Designing a minibinder against the putative RNA binding protein YcfA

Our target was the putative RNA binding protein YcfA, of the HicA-like mRNA interferase family, from Hyphomicrobiales.

The target sequence, possibly a single domain: MSPKRSPMTPREVVKHLRSDGWEIKRKGPGDHVQYVHPSKPGKVTVDMGVTEFPIKTLRSIFIQAGWDW

The starting binder: SLRRRRRLRRQIDALFEEGSRAVKRNRRAAGEELQRLVSAGAVTPAELERLKDEFTAFMDALLDSYFRQIDALEAELAQ

Predicted complex (target, then binder):
């Protein structure tokens, strides 16, 4: 049985992104922020306007960041 | 039916997992190729930045394809 992933806030996601070396590239429309990594091609887009990410949205962020779920 | 809903959920999970593997595989391959080009002196800094941007656009399209398929299956699940 797989353990259930705990919900996360935007602040928690950003903390993990920064710890993994991701940096802000630009702010998109509304509260969306794009992160890039100096040695990992690609980007991660985070909606800073939510209180807490739904699990589906959080899983999508993990895929973008290349993190194990 | 319960069997249909279970099948759709399995398909959704499989798409998330394939997307995760695709990101990891492509990012690793691109990183290795970019490093090879840099080490060989085969790219200027401007060319390197263009290649990184091209890879980002490729990854955006790849992930969008997975997420669109997931969204379509989620819509079926809601019916």
């Amino acid at each position: 049985m797989s353990p259930k992933r705990s919900p996360m806030t935007p602040r928690e996601v950003v903390k993990h992104l920064r710890s993994d070396g991701w940096e802000i590239k630009r702010k998109g429309p509304g509260d969306h922020v794009q992160y890039v990594h100096p040695s990992k091609p690609g980007k991660v887009t985070v909606d800073m306007g939510v209180t807490e990410f739904p699990i589906k949205t959080l899983r999508s962020i993990f895929i973008q960041a290349g993190w194990d779920w | 039916s319960l069997r249909r809903r279970r099948r759709l959920r399995r398909q959704i999970d499989a798409l998330f997992e394939e997307g995760s593997r695709a990101v990891k595989r492509n990012r690793r391959a691109a990183g290795e190729e970019l490093q090879r080009l840099v080490s060989a002196g085969a790219v200027t800094p401007a060319e390197l930045e263009r290649l990184k941007d091209e890879f980002t656009a490729f990854m955006d399209a790849l992930l969008d394809s997975y997420f669109r398929q997931i969204d379509a299956l989620e819509a079926e699940l809601a019916q």

Nothing was measured in the lab; every structure and outcome here was computed.

The first candidate combined E17D, G19W, E32R and E33R, and predicted affinity went up. On the binder's first helix, Gly19 had only grazed target Ile63, whereas Trp19 lay against both Ser60 and Ile63. Asp17 kept the salt bridge to target Arg59, and positions 32 and 33 made no steady contact. The large indole ring plausibly helped by covering hydrophobic surface, although this candidate alone could not show that. It became the current lead.

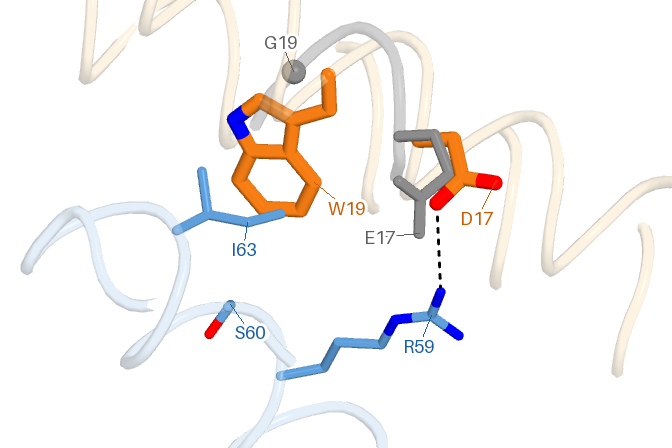
G19W and E17D beside target Arg59, Ser60 and Ile63, with old side chains gray, new ones orange and target residues blue. Throughout, dashed lines are the polar contacts of just the one model drawn; a bond that most other predictions lack is treated as absent in the text.

Carrying T56D and F67T, the binder was expected to attach more firmly. Both sat on the second helix. Thr56 had rested on target Lys43, which Asp56 only brushed, and Thr67 gave up the phenylalanine's contacts with target Lys56 and Ser60. Those losses did not explain the gain, though a negative charge near Lys43 may have helped, and later models showed a salt bridge there. Both substitutions were kept.

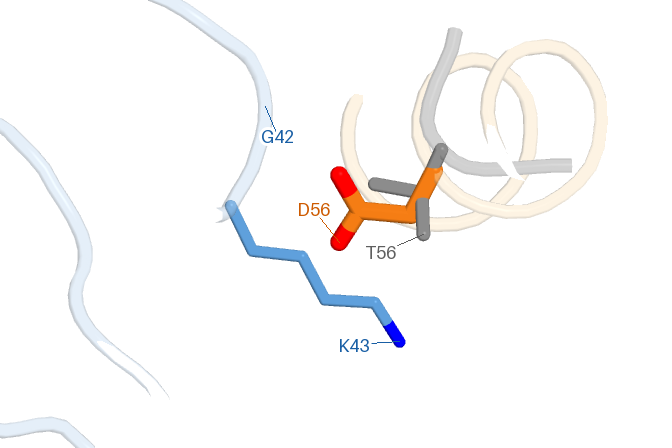
T56D beside target Gly42 and Lys43.

As for L34H, the prediction was tighter binding. Leu34, on the first helix, had scarcely reached target Pro41, while histidine settled against it, perhaps because a flat ring fits well against proline. This candidate became the current lead.

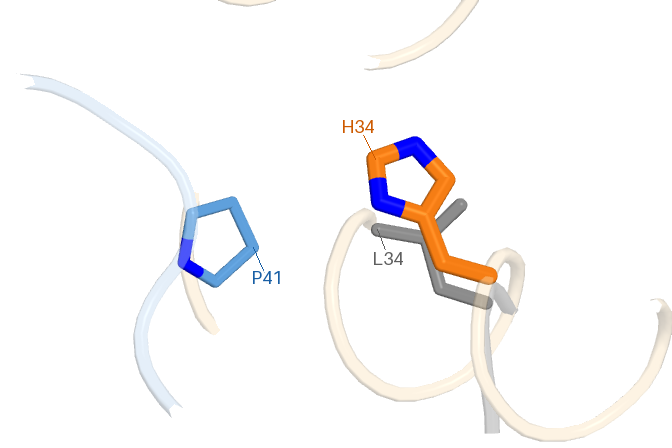
L34H beside target Pro41.

When K24R, A30P, E49Y and D71E were introduced, predicted binding was greatly weakened. In the current lead, Lys24 paired with target Asp68, Asp71 paired with target Lys56, Ala30 touched target Pro41, and Glu49 had no steady partner. The candidate could not be placed reliably and was dropped. Proline may have disrupted the first helix, but its effect was not isolated.

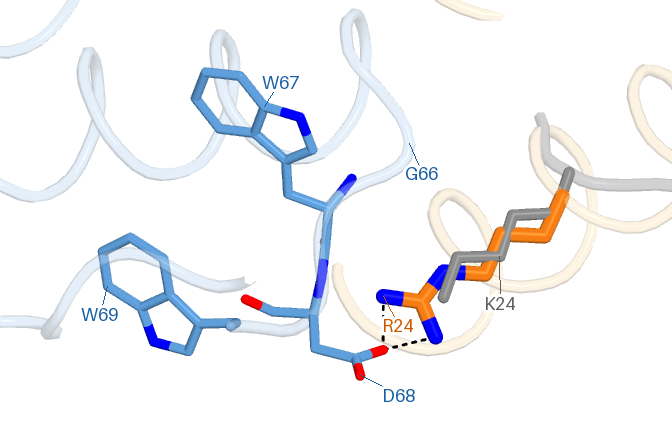
K24R near target Gly66 and Asp68.

Assessed together, A30S and F55V fell far short of the current lead in predicted binding. Binder Ser30 almost lost alanine's contact with target Pro41, and Val55 touched only Pro41 where phenylalanine had also covered Gly42. A new hydrogen bond from binder Asp56 to the Gly42 backbone apparently could not offset the thinner packing on this target loop.

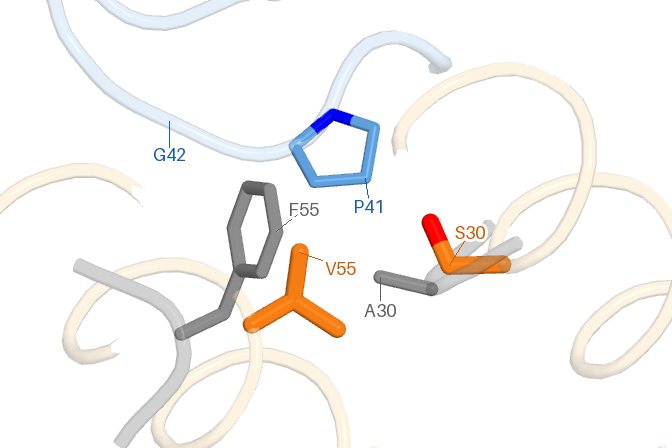
F55V and A30S beside target Pro41 and Gly42.

For W19G, the computed call was much worse. Restoring glycine removed the ring that covered target Ser60 and Ile63, and no dependable bound arrangement emerged. This reversal isolated the tryptophan's value in the current lead, probably reflecting both its packing and glycine's tendency to loosen a helix.

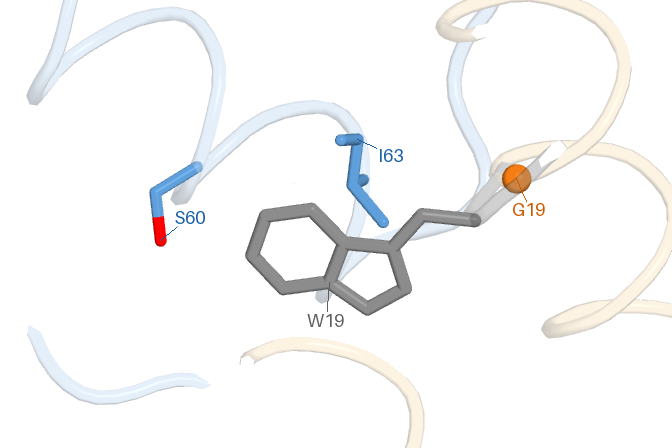
W19G beside target Ser60 and Ile63.

With V23A and E74K, predicted affinity went sharply down. Binder Val23 had touched target Ile63, and Glu74 had formed a salt bridge with target Lys56. The new placement was uncertain, but alanine offers less hydrophobic surface and lysine would repel Lys56, so either could have hurt.

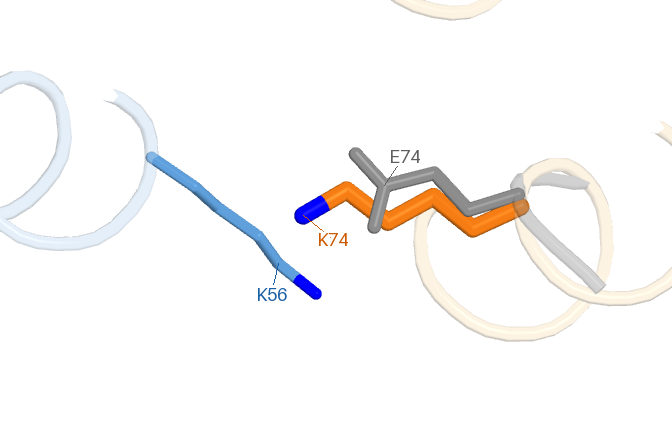
E74K near target Lys56, overlaid on the earlier design's pose.

Carrying F16K alone, the binder was expected to attach far less firmly. Phe16, on the first helix, had lain against target Arg59. The candidate found no convincing position, plausibly because a ring suited to arginine's flat, charged group had become a repelling positive charge.

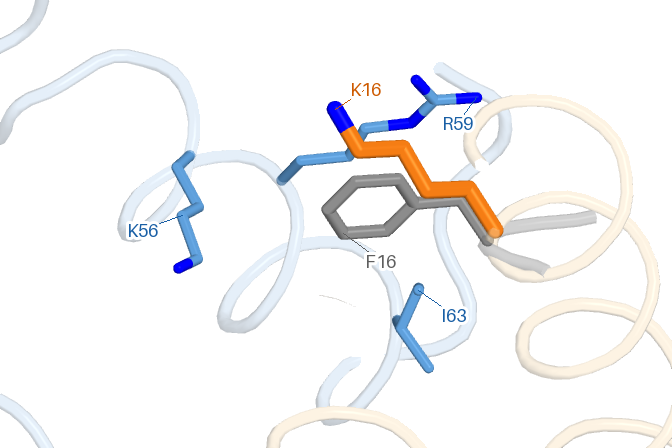
F16K near target Lys56, Arg59 and Ile63, overlaid on the earlier pose.

As for S20W, R27S, G31F and F55Y, the prediction was much looser binding. Binder Arg27 had leaned on target Lys40 and Pro41 and hydrogen bonded to the backbone of Pro41 and Gln64, a reach serine lacks. The other substitutions added bulk near target Ile63 and Pro41. Without a trustworthy complex, crowding and lost bonds could not be told apart.

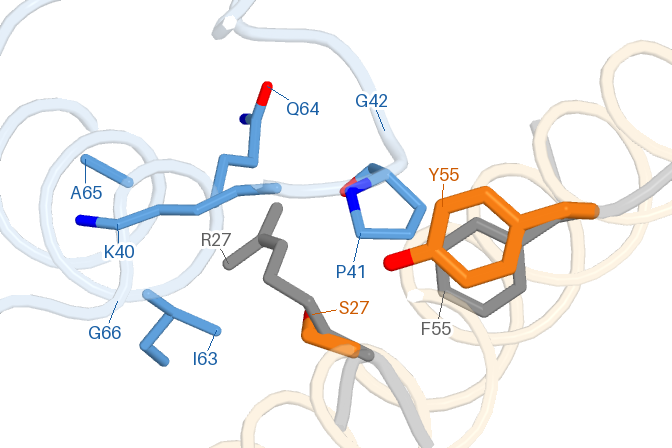
R27S and F55Y near target Lys40, Pro41, Gly42 and Gln64, overlaid on the earlier pose.

When F16A, D17N, V23I and D56E went into the current lead, modelled binding was severely weakened, and the new contacts could not be established. The first two removed a ring and a negative charge from around target Arg59, a plausible cause. The others enlarged side chains facing target Ile63 and Lys43.

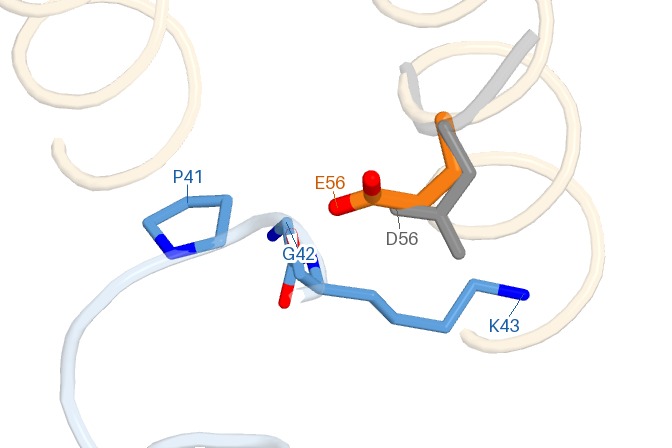
D56E near target Pro41, Gly42 and Lys43, overlaid on the earlier pose.

The candidate with S20P, F55L, D56N and D71E was predicted to underperform the current lead badly. Proline replaced a helical serine touching target Ile63, leucine replaced the ring over target Pro41, asparagine removed the charge facing target Lys43, and glutamate lengthened a partner of target Lys56. No reliable structure emerged to separate these effects.

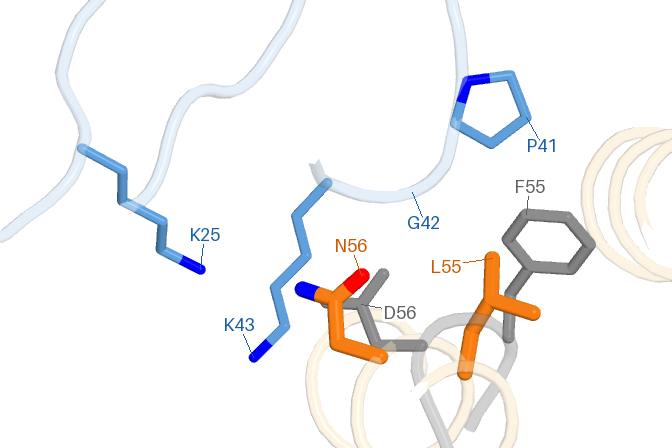
D56N and F55L near target Pro41, Gly42 and Lys43.

For K24Y with D56K, the computed verdict was far worse. Binder Lys24 had touched target Gly66 and paired with Asp68, while binder Asp56 had paired with target Lys43. The new geometry was unresolved, but removing one charge and reversing the other presumably spoiled both pairings.

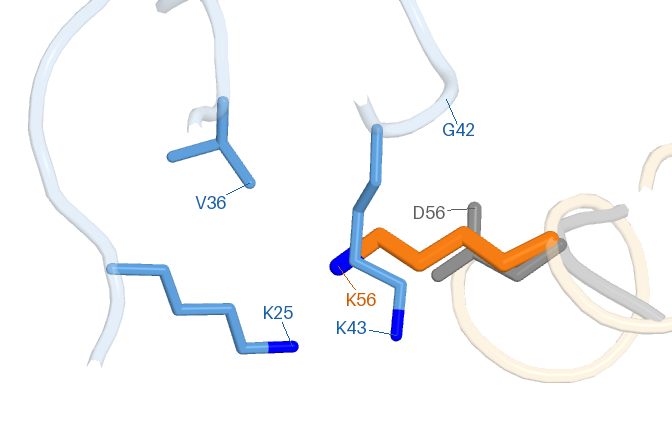
D56K near target Lys25 and Lys43, overlaid on the earlier pose.

With D13Y, W19M, R27E and F55L, predicted affinity dropped steeply. The binder gave up an acid paired with target Arg59, the rings over target Ile63 and Pro41, and the arginine that bonded to the target backbone. It could not be positioned with confidence, and any of these losses might have contributed.

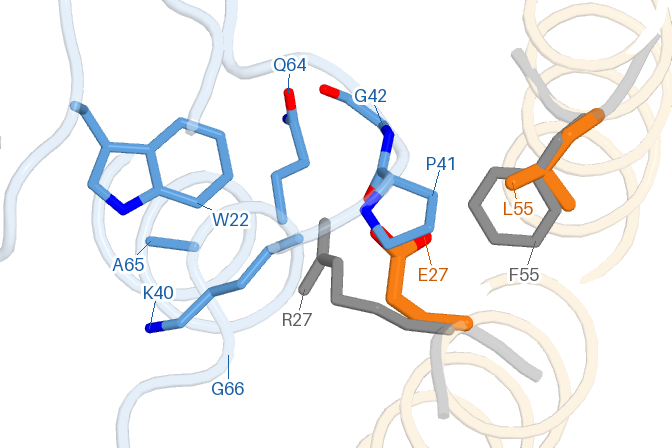
R27E and F55L near target Lys40, Pro41, Gly42 and Gln64, overlaid on the earlier pose.

Carrying only F55L, the binder was expected to hold on much less firmly. Leucine still touched target Pro41 but no longer Gly42. Binder Arg27 also lost contact with target Lys40, as did binder Ala30 with Pro41. Hydrophobicity alone seemed insufficient here; the phenyl ring may have seated the loop against its other partners.

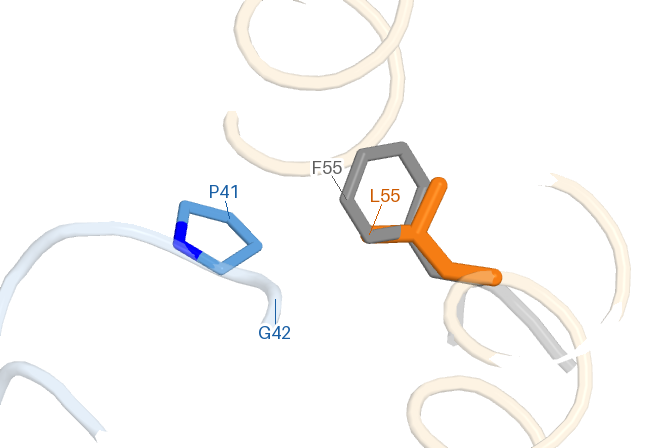
F55L beside target Pro41 and Gly42.

As for F16E, modelled binding was far looser. Glu16 kept phenylalanine's contact with target Arg59 and added a salt bridge, and binder Glu74 also paired with that arginine. But binder Asp13 and Asp17 lost their bridges to it, suggesting that the acids competed for one partner. With both lysine and glutamate faring poorly, position 16 appeared to need its uncharged ring.

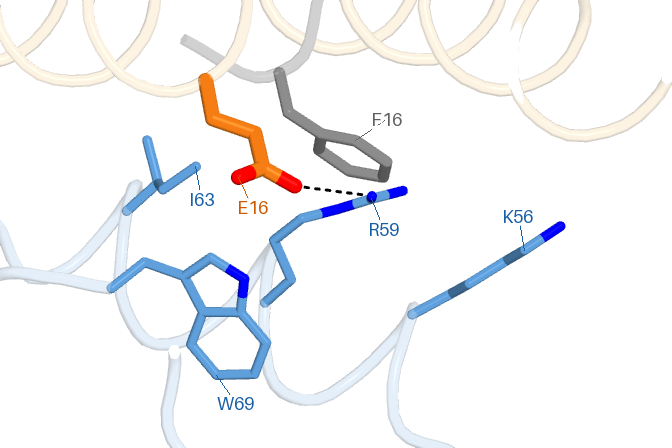
F16E near target Lys56, Arg59 and Ile63.

When S20N, F55K, D56E and E74D were introduced, predicted binding was much weakened, with no credible bound structure. Lysine took away the ring over target Pro41 and Gly42, a likely cost given the F55L result. The altered side chains facing target Ile63, Lys43 and Lys56 could also have mattered.

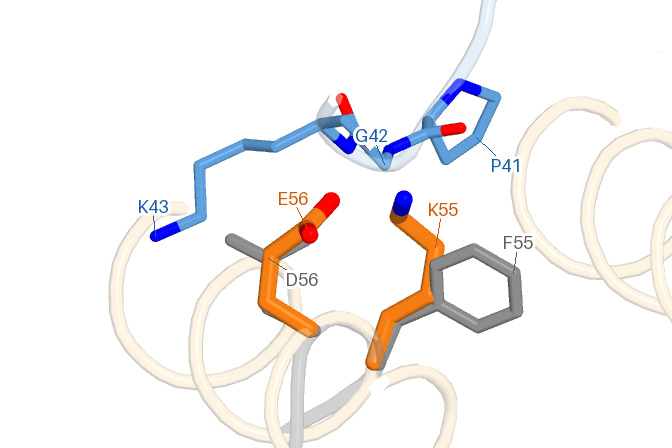
D56E and F55K near target Pro41, Gly42 and Lys43, overlaid on the earlier pose.

Assessed alone, E74Q was predicted to perform about like the current lead, and was not adopted. On the second helix, glutamine stayed against target Lys56 and replaced the salt bridge with a hydrogen bond. A neutral polar partner apparently sufficed there.

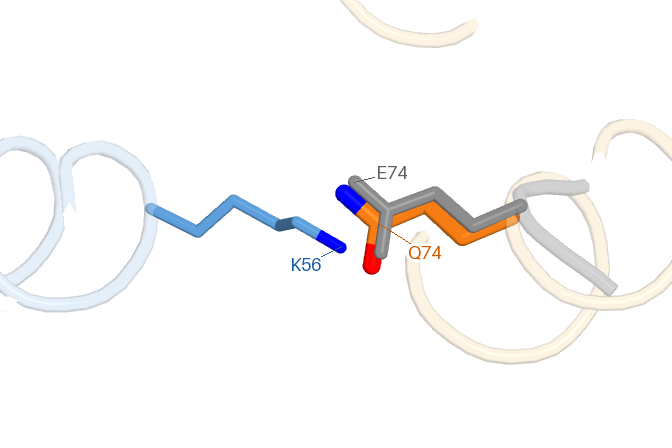
E74Q beside target Lys56.

For D56E with L63F, the computed call was no real difference. Binder Glu56 lay against target Gly42 and Lys43, but its salt bridge moved from Lys43 to target Lys25. Binder Phe63 only skimmed target Ser60 and Gln64, where leucine had rested on Gln64. The substitutions may have been neutral or offset each other, and neither was kept.

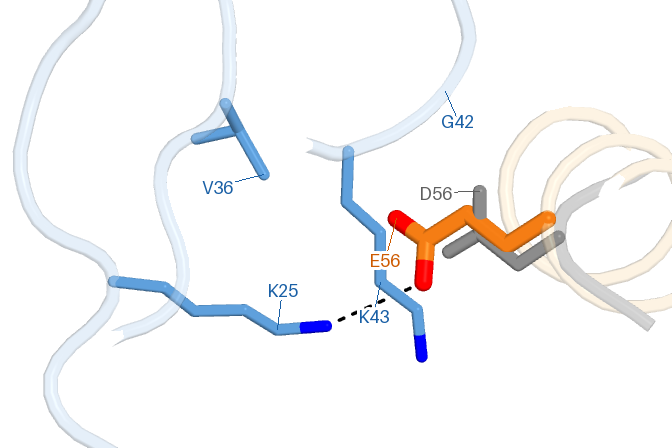
D56E near target Lys25, Gly42 and Lys43.

With R27Q, G31R, P45E and D56S, predicted affinity went down. Binder Gln27 kept the hydrogen bond to the backbone of target Pro41 but lost arginine's other contacts, and Ser56 lost the salt bridge to target Lys43. Binder Arg31 gained packing against target Ser39 and Pro41, apparently too little to compensate, while position 45 made no steady contact.

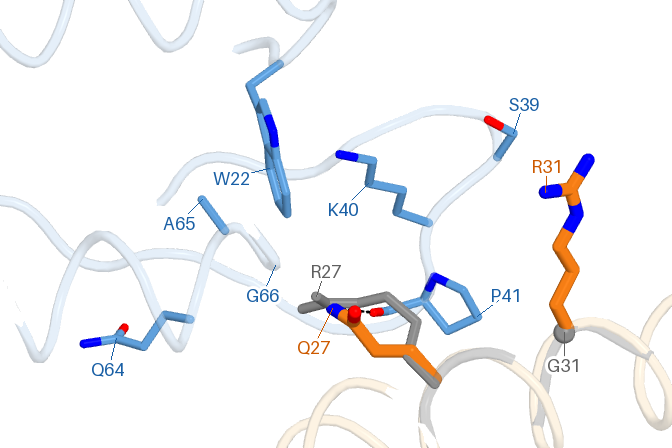
R27Q and G31R near target Ser39, Lys40, Pro41 and Gln64.

The best design overall was therefore the third candidate, carrying E17D, G19W, E32R, E33R, L34H, T56D and F67T. It was predicted to bind far better than the start, with a confidently modelled interface.

Its sequence: SLRRRRRLRRQIDALFDEWSRAVKRNRRAAGRRHQRLVSAGAVTPAELERLKDEFDAFMDALLDSYTRQIDALEAELAQ

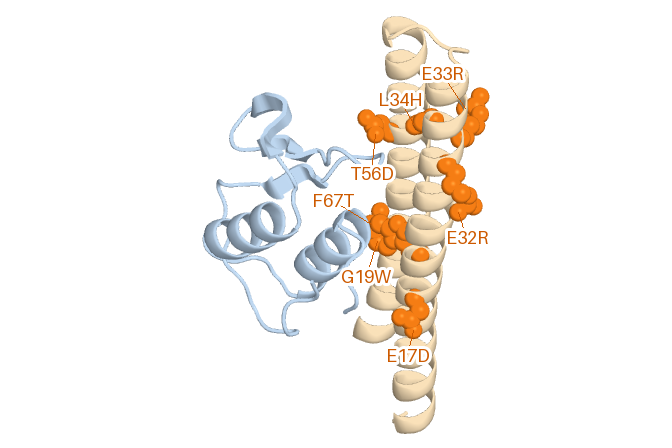
The final complex, with the target pale blue, the binder pale orange and side chains that differ from the start as orange spheres.

So what did this target want? Against its helix, the predictions favored binder Trp19 over Ser60 and Ile63, with binder Ser20 and Val23 alongside. Around target Arg59, they favored the ring of Phe16, flanked by Asp13 and Asp17. At the target's Pro41 loop, they favored the rings of Phe55 and His34, and probably the long, hydrogen-bonding Arg27, which was never changed alone.

The favored design also matched charges, with binder Lys24 facing target Asp68, binder Asp56 facing target Lys43, and binder Asp71 and Glu74 facing target Lys56, though glutamine served about equally at 74. The predictions argued most directly against a charge at binder position 16, glycine at 19 and leucine at 55. More tentatively, they argued against prolines in the first helix and positive charges facing the target's lysines.